# Editing a nanobody against an arthropod thioredoxin

The target, a mitochondrial-like thioredoxin: SYTLKFIYSWCGPCKILEPRLETIIGSKNDKVHLAKVDIDANAELAMQYNVSEAVPHVIAYKNGQKESSFIGVQDQDQIESFVNKLIGS

The starting nanobody: QVQLQESGGGLVQAGGSLRLTCALSERIDGIKTMGWFRQPPGKEREFVASLRWRSGSTHYTDSVKGRFTISRDNAENTLYLQMNSLKTEDTAVYYCAALAYARGGYYRLLNYWGQGTQVTVSS

Modelled complex:
């Protein structure tokens, strides 16, 4: 199975990236699951365990194993290439 | 950089009240969440209460609901914890904490912690 974990907060770049991810994932015939993690909703745990995050952060998993990731806004072509490499690996 | 300073701790009898204050060293536009944590003697630090900075929504651990109130003074960058009906189990070092955007970078969220203030509740 293929999953993208999208770690985000309330931020401008996060709002730009989210619909681009949804568009690309939606075009893959349900091959890729998008799991969204709102770090604001998980703020207490992040504070408790002193976890810092660069946002937005996208992590790709194949069969539960981390394959690749990126931080920051990417355009549609970059996201599609990222996802196609995951599926074709 | 941002520093958090707690005050208002002390010795109080069970059933009493204390108000903790957390002052920020400077105004921060990027605060997402602030909160209070505590470390009881011989135990790990645990969550007490939090406040989402923009929305104002609050969250509390079950053992303090109805007794503790978290609040803020936005104009002065101050966080409060009103602690009523104190129990001996509330004895701990209380820490103020903030989750905020890091300065000067892209959107990195960082934790900031105060140095702690001792609250001791005697029977």
């Amino acid at each position: 199975s293929y999953t993208l974990k999208f770690i985000y907060s309330w931020c401008g770049p996060c709002k730009i990236l989210e619909p681009r991810l949804e568009t690309i994932i939606g075009s893959k015939n349900d091959k890729v699951h998008l799991a969204k993690v709102d770090i604001d909703a998980n703020a207490e745990l992040a504070m408790q365990y002193n976890v810092s995050e660069a946002v937005p952060h996208v992590i790709a998993y194949k069969n539960g194993q981390k394959e690749s990731s990126f931080i920051g806004v990417q355009d549609q072509d970059q996201i599609e290439s990222f996802v196609n490499k995951l599926i074709g690996s | 950089q941002v520093q958090l300073q707690e005050s208002g701790g002390g010795l109080v009898q069970a059933g009493g009240s204390l108000r903790l204050t957390c002052a920020l060293s400077e105004r921060i536009d990027g605060i997402k969440t602030m909160g209070w944590f505590r470390q009881p003697p011989g135990k790990e630090r645990e969550f007490v209460a939090s406040l989402r900075w923009r929305s104002g929504s609050t969250h509390y651990t079950d053992s303090v609901k109805g007794r503790f109130t978290i609040s803020r003074d936005n104009a002065e960058n101050t966080l409060y914890l009103q602690m009523n009906s104190l129990k001996t189990e509330d004895t701990a070092v209380y820490y103020c904490a903030a989750l905020a955007y890091a300065r000067g970078g892209y959107y990195r969220l960082l934790n900031y912690w105060g140095q702690g203030t001792q609250v001791t509740v005697s029977s």

The site spanned the target's Ser9 to Pro13, a loop and helix from Ile39 to Gln48, the loop from Asn50 to Pro56, and Ile71. The nanobody met it with all three CDR loops and several framework residues. Each round edited the parent, the best nanobody so far, and numbering runs sequentially along each chain. All structures and binding outcomes here came from prediction, and none was measured in an assay.

## Round 1

The first edit was arginine 52 to glycine, in CDR2. The arginine formed a salt bridge with target Glu44 and hydrogen-bonded to the backbone of target Asp40. The variant was a poorer predicted binder. It could not be placed reliably, but glycine can supply neither interaction.

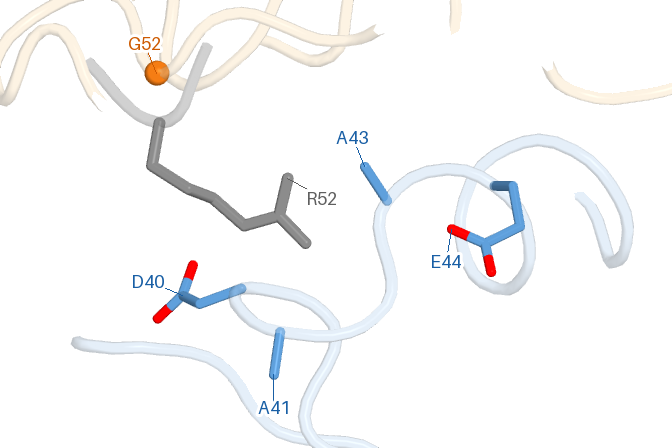
Arginine 52 (gray, old) to glycine (orange, new), with target Asp40 and Glu44 (blue). Here and below, any dashes link polar atoms that lie close in one sampled model; some don't hold up in repeat predictions, and the text doesn't count them.

## Round 2

Arginine 108 to tyrosine changed a CDR3 residue that only brushed target Ser52, Glu53 and Ala54. The edit was predicted to be tolerated, without gain. Its pose was uncertain, though a peripheral position would plausibly accept either residue.

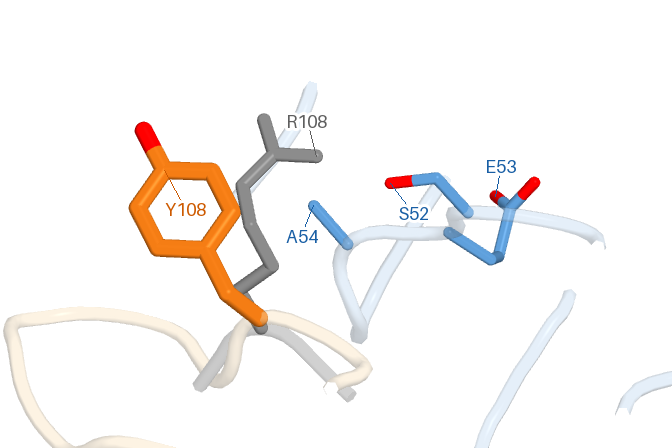
Arginine 108 to tyrosine, with target Ser52, Glu53 and Ala54.

## Round 3

Next came tyrosine 107 to valine, in CDR3. The tyrosine lay against target Cys11, Pro13 and Val55, and made a backbone-to-backbone hydrogen bond with Val55. Predicted binding hardly changed. No dependable pose emerged to explain why, and the tyrosine stayed.

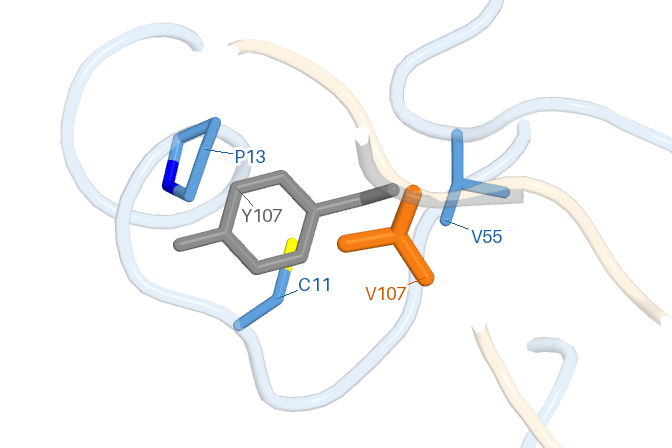
Tyrosine 107 to valine, with target Cys11, Pro13 and Val55.

## Round 4

Arginine 52 to tyrosine replaced the partner of target Asp40 and Glu44 with an aromatic residue. This was predicted to be damaging. The pose was unresolved, but since neither glycine nor tyrosine served here, the positive charge probably mattered more than bulk.

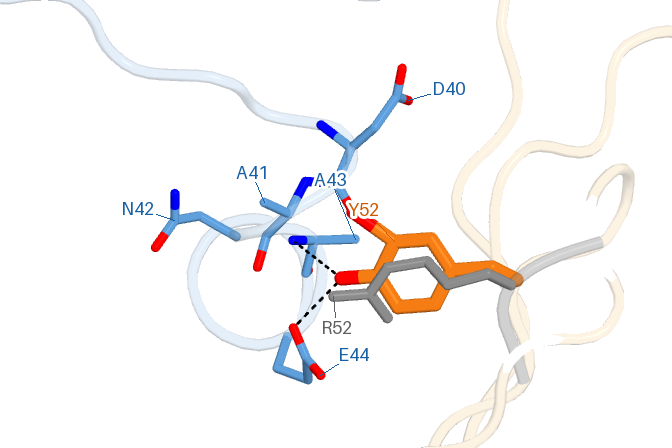
Arginine 52 to tyrosine, with target Asp40 and Glu44.

## Round 5

Leucine 110 to valine shortened a CDR3 side chain that grazed target Ser52. The variant was neither a better nor a poorer predicted binder. Its placement was doubtful, but the leucine had little contact to lose.

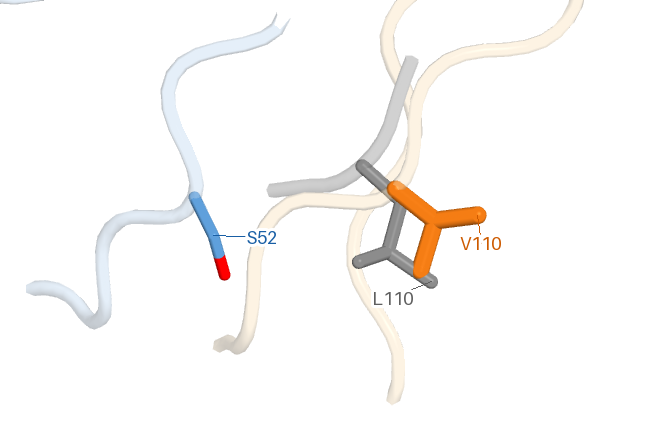
Leucine 110 to valine, with target Ser52.

## Round 6

At the base of CDR3, alanine 97 to tyrosine enlarged a residue in faint contact with target Met47. A poorer predicted binder resulted, with no trustworthy pose. The ring may have lacked room.

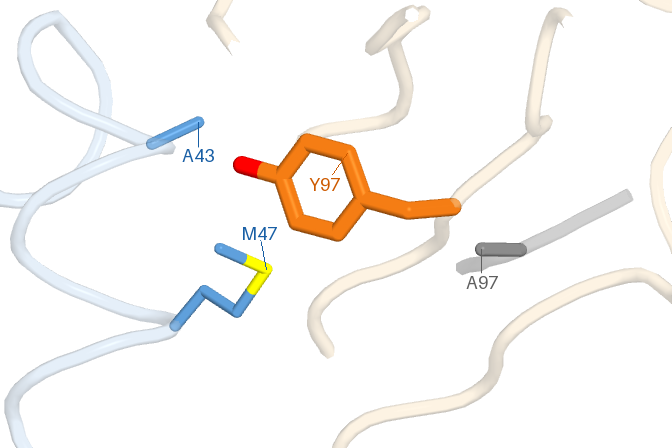
Alanine 97 to tyrosine, with target Ala43 and Met47.

## Round 7

Asparagine 111 to tyrosine altered a CDR3 residue that hydrogen-bonded to target Asn50 and to the backbones of target Ala46 and Val51. The variant was a far better predicted binder and became the parent.

The tyrosine packed against target Ala46, Met47 and Asn50 and hydrogen-bonded to the Ser52 backbone. Binder Leu109 gained packing on target Ser52 and Ala54, and binder Tyr101 bonded to target Asp40, although binder Lys32 lost its bond to target Trp10. The ring probably helped by covering nonpolar surface while still offering a polar tip.

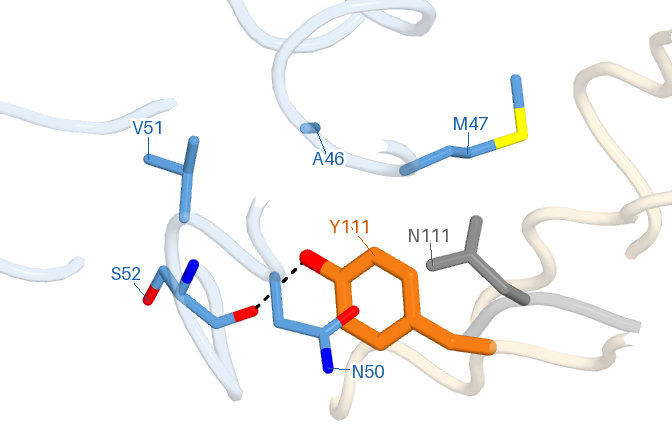
Asparagine 111 to tyrosine, with target Ala46, Met47, Asn50, Val51 and Ser52.

## Round 8

Tyrosine 111 to serine kept a hydroxyl but removed the ring lying on target Ala46, Met47 and Asn50. The edit was predicted to be severely damaging. No firm pose was obtained, but a hydroxyl on so short a side chain was apparently insufficient.

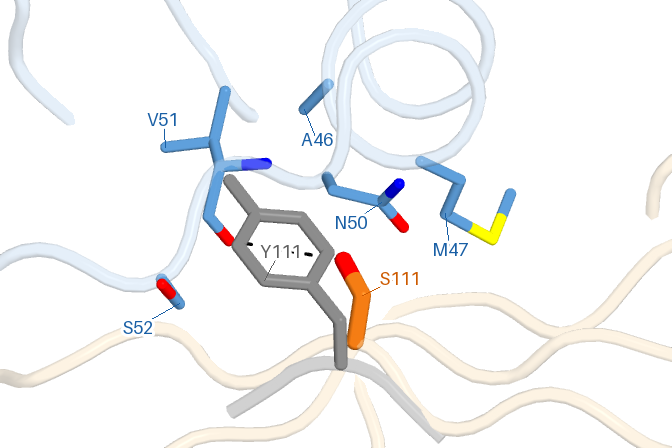
Tyrosine 111 to serine, with target Ala46, Met47, Asn50 and Ser52.

## Round 9

Arginine 108 to serine removed a charge that skimmed target Glu53 and Ala54. The change was predicted to be tolerated but was not kept. Serine touched the same residues just as lightly, and binder Tyr101 gained contact with target Ile39. Side chain 108 seemed to contribute little.

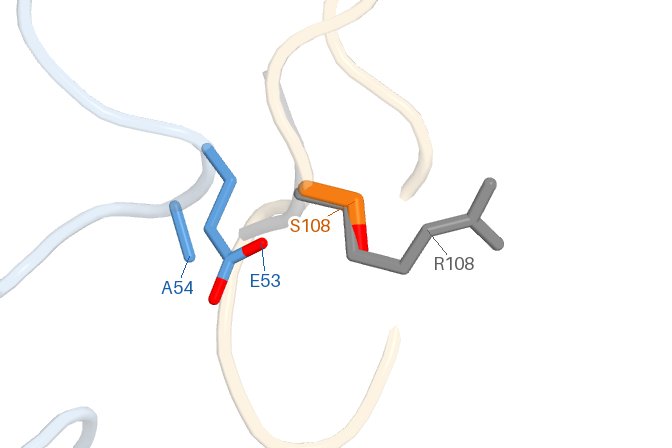
Arginine 108 to serine, with target Glu53 and Ala54.

## Round 10

Tyrosine 111 to valine put a short hydrophobic residue where the tyrosine spanned target Ala46, Met47, Asn50 and Ser52. This made a much poorer predicted binder. Valine retained Met47 and Asn50 but lost the Ala46 packing and the Ser52 bond, despite new hydrogen bonds elsewhere. Hydrophobicity without reach appeared inadequate.

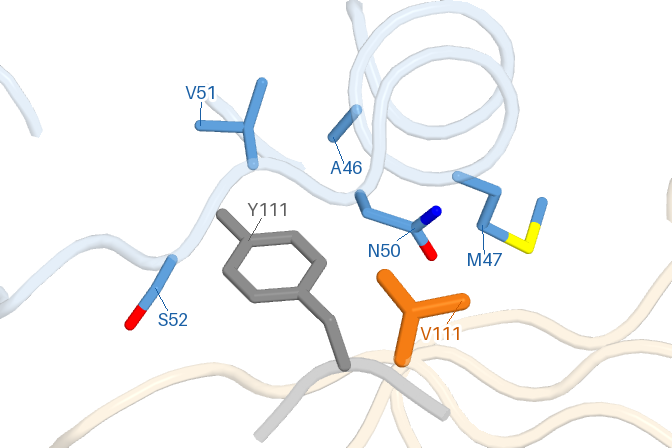
Tyrosine 111 to valine, with target Ala46, Met47, Asn50 and Ser52.

## Round 11

Leucine 109 to phenylalanine enlarged a CDR3 residue resting along target Ser52 to Val55, its backbone bonded to that of Glu53. The edit was predicted to be damaging. Phenylalanine kept that bond and touched target Ile39 in place of Ser52. These contacts did not explain the decline, though the ring may have been crowded.

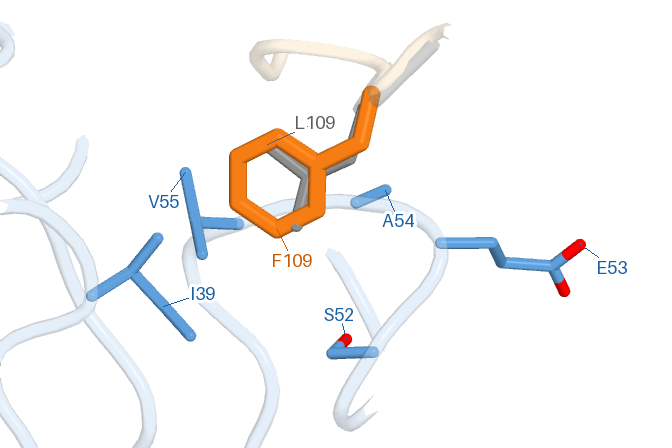
Leucine 109 to phenylalanine, with target Ile39 and Ser52 to Val55.

## Round 12

Leucine 109 to arginine brought a charge to the same stretch, target Ser52 to Val55. The variant was a far poorer predicted binder and could not be positioned with confidence. Burying a long, charged side chain beside target Ala54 and Val55 was probably costly.

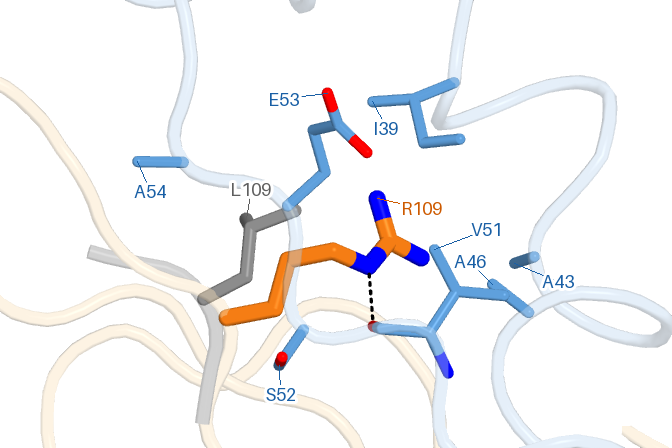
Leucine 109 to arginine, with target Ile39, Ser52, Glu53 and Ala54.

## Round 13

Tyrosine 107 to tryptophan widened the ring lying on target Cys11 and Pro13. This was predicted to be advantageous, and the variant became the parent. Tryptophan kept Cys11 and the backbone bond to target Val55, while trading Pro13 for target Trp10. Binder Lys32 also formed a salt bridge with target Asp40. Packing between the two tryptophans was a likely source of the gain.

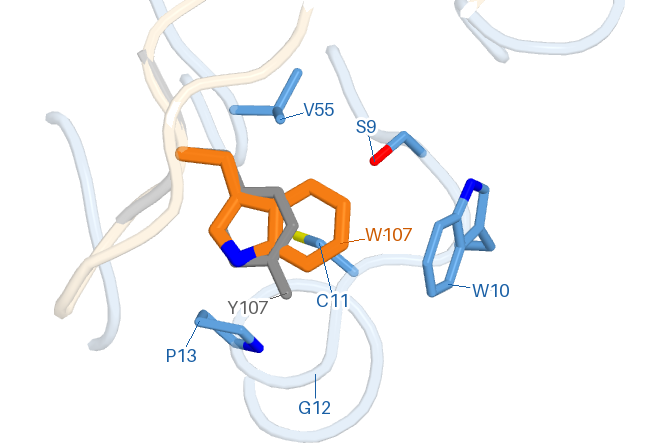
Tyrosine 107 to tryptophan, with target Trp10, Cys11, Pro13 and Val55.

## Round 14

Leucine 109 to valine trimmed the residue that now touched target Ile39 and Ser52 to Val55. A better predicted binder emerged and was carried forward. Valine gave up only Ser52, while binder Tyr101 and Trp113 regained packing on target Ser9 and Met47, respectively. A compact, β-branched residue may have suited the strand-like backbone pairing with target Glu53 and let its neighbours settle closer.

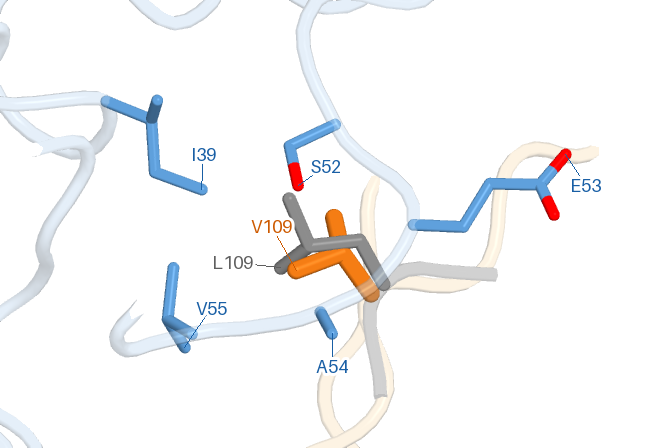
Leucine 109 to valine, with target Ile39 and Ser52 to Val55.

## Round 15

Alanine 98 to proline changed a CDR3 residue at the fringe of target Met47. The edit was predicted to be highly damaging, and the pose was indeterminate. Proline restricts the backbone and lacks an amide hydrogen, so it may have distorted the base of the loop.

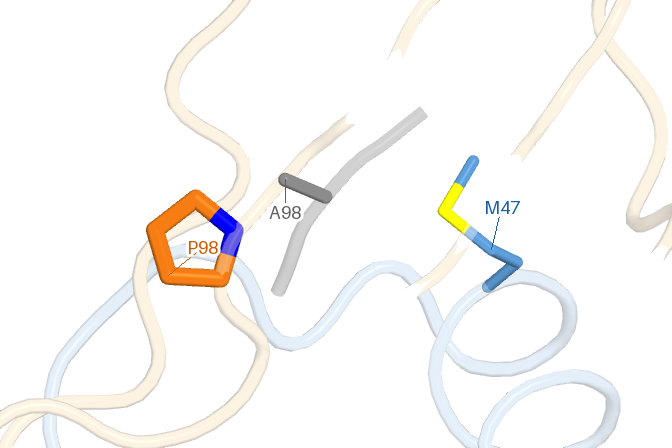
Alanine 98 to proline, with target Met47.

## Round 16

In CDR1, lysine 32 to alanine shortened a residue that by then had no persistent target contact. The edit was predicted to be advantageous and was kept. Alanine only grazed target Asp40, and binder Tyr101 lost its hydrogen bond to that residue. The contacts offered no clear reason for the gain.

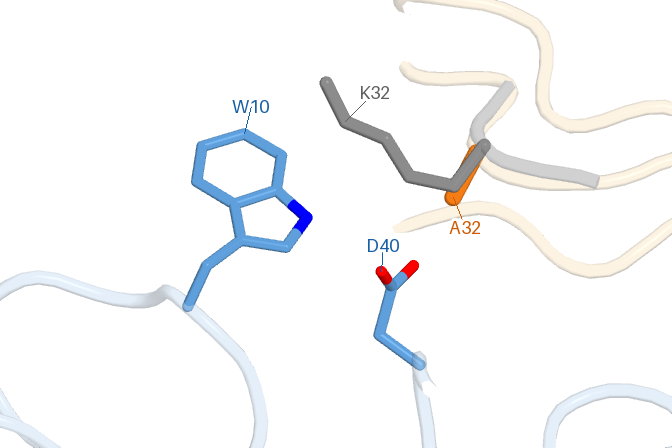
Lysine 32 to alanine, with target Trp10 and Asp40.

## Round 17

Tyrosine 111 to glycine removed the side chain packed against target Ala46, Met47, Asn50 and Ser52. The result was a much poorer predicted binder. Glycine held no lasting contact, binder Val109 lost target Ala54 and Val55, and binder Arg103 lost target Trp10. The tyrosine therefore seemed to steady the wider loop too.

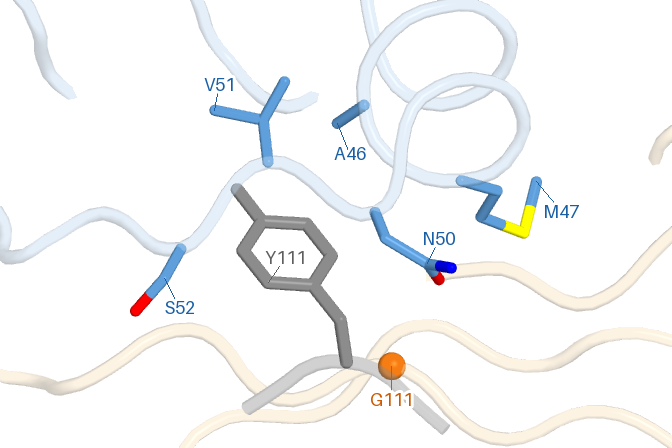
Tyrosine 111 to glycine, with target Ala46, Met47, Asn50 and Ser52.

## Round 18

Tryptophan 107 to valine removed the ring resting on target Trp10 and Cys11. This was predicted to be strongly damaging. Valine touched target Cys11 and Val55 and kept the backbone bond, but both it and binder Arg103 lacked contact with target Trp10. Valine had been tolerated in round 3, perhaps because the tyrosine it replaced did not pack on Trp10, and that weaker parent had less to lose.

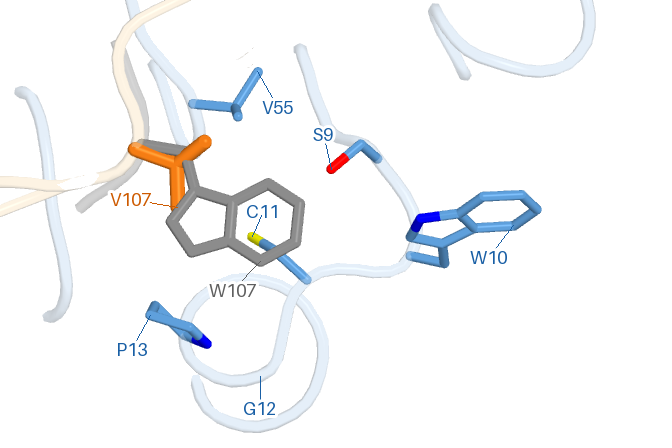
Tryptophan 107 to valine, with target Trp10, Cys11 and Val55.

## The final design

The best design came from round 16 and carried Ala32, Trp107, Val109 and Tyr111. It was a far better predicted binder than the start, with a confidently modelled interface.

Its sequence: QVQLQESGGGLVQAGGSLRLTCALSERIDGIATMGWFRQPPGKEREFVASLRWRSGSTHYTDSVKGRFTISRDNAENTLYLQMNSLKTEDTAVYYCAALAYARGGYWRVLYYWGQGTQVTVSS

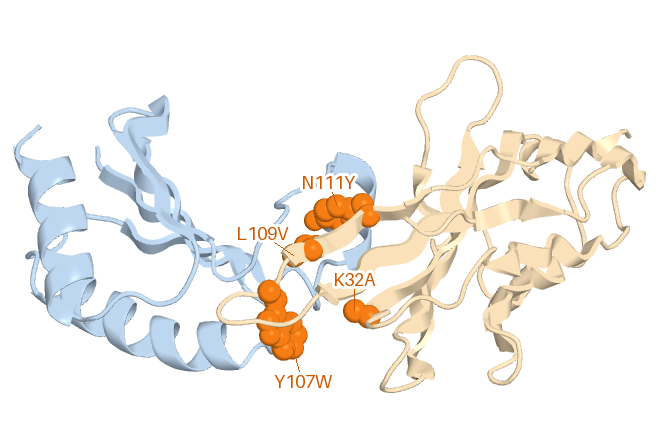
The final complex, with the target pale blue, the binder pale orange and the changed side chains as orange spheres.

## What this target wants

The predictions favored an interface centred on binder positions 107, 109 and 111. Position 111 called for tyrosine, with a ring to cover target Ala46 and Met47 and the reach to bond with Ser52. Position 109 preferred a compact hydrophobic residue against target Ile39, Ala54 and Val55, and position 107 did best with tryptophan against target Trp10 and Cys11. Backbone bonds from 107 and 109 to the target loop persisted through the accepted edits.

Outside CDR3, the predictions favored arginine at 52, opposite target Glu44, and alanine over lysine at 32. Binder Phe37, Leu99 and Trp113 also covered target Met47, but were never varied. Positions 108 and 110 accepted the edits tried.

The predictions argued against small residues at 111, bulk or charge at 109, giving up the tryptophan at 107 or the arginine at 52, and placing tyrosine at 97 or proline at 98.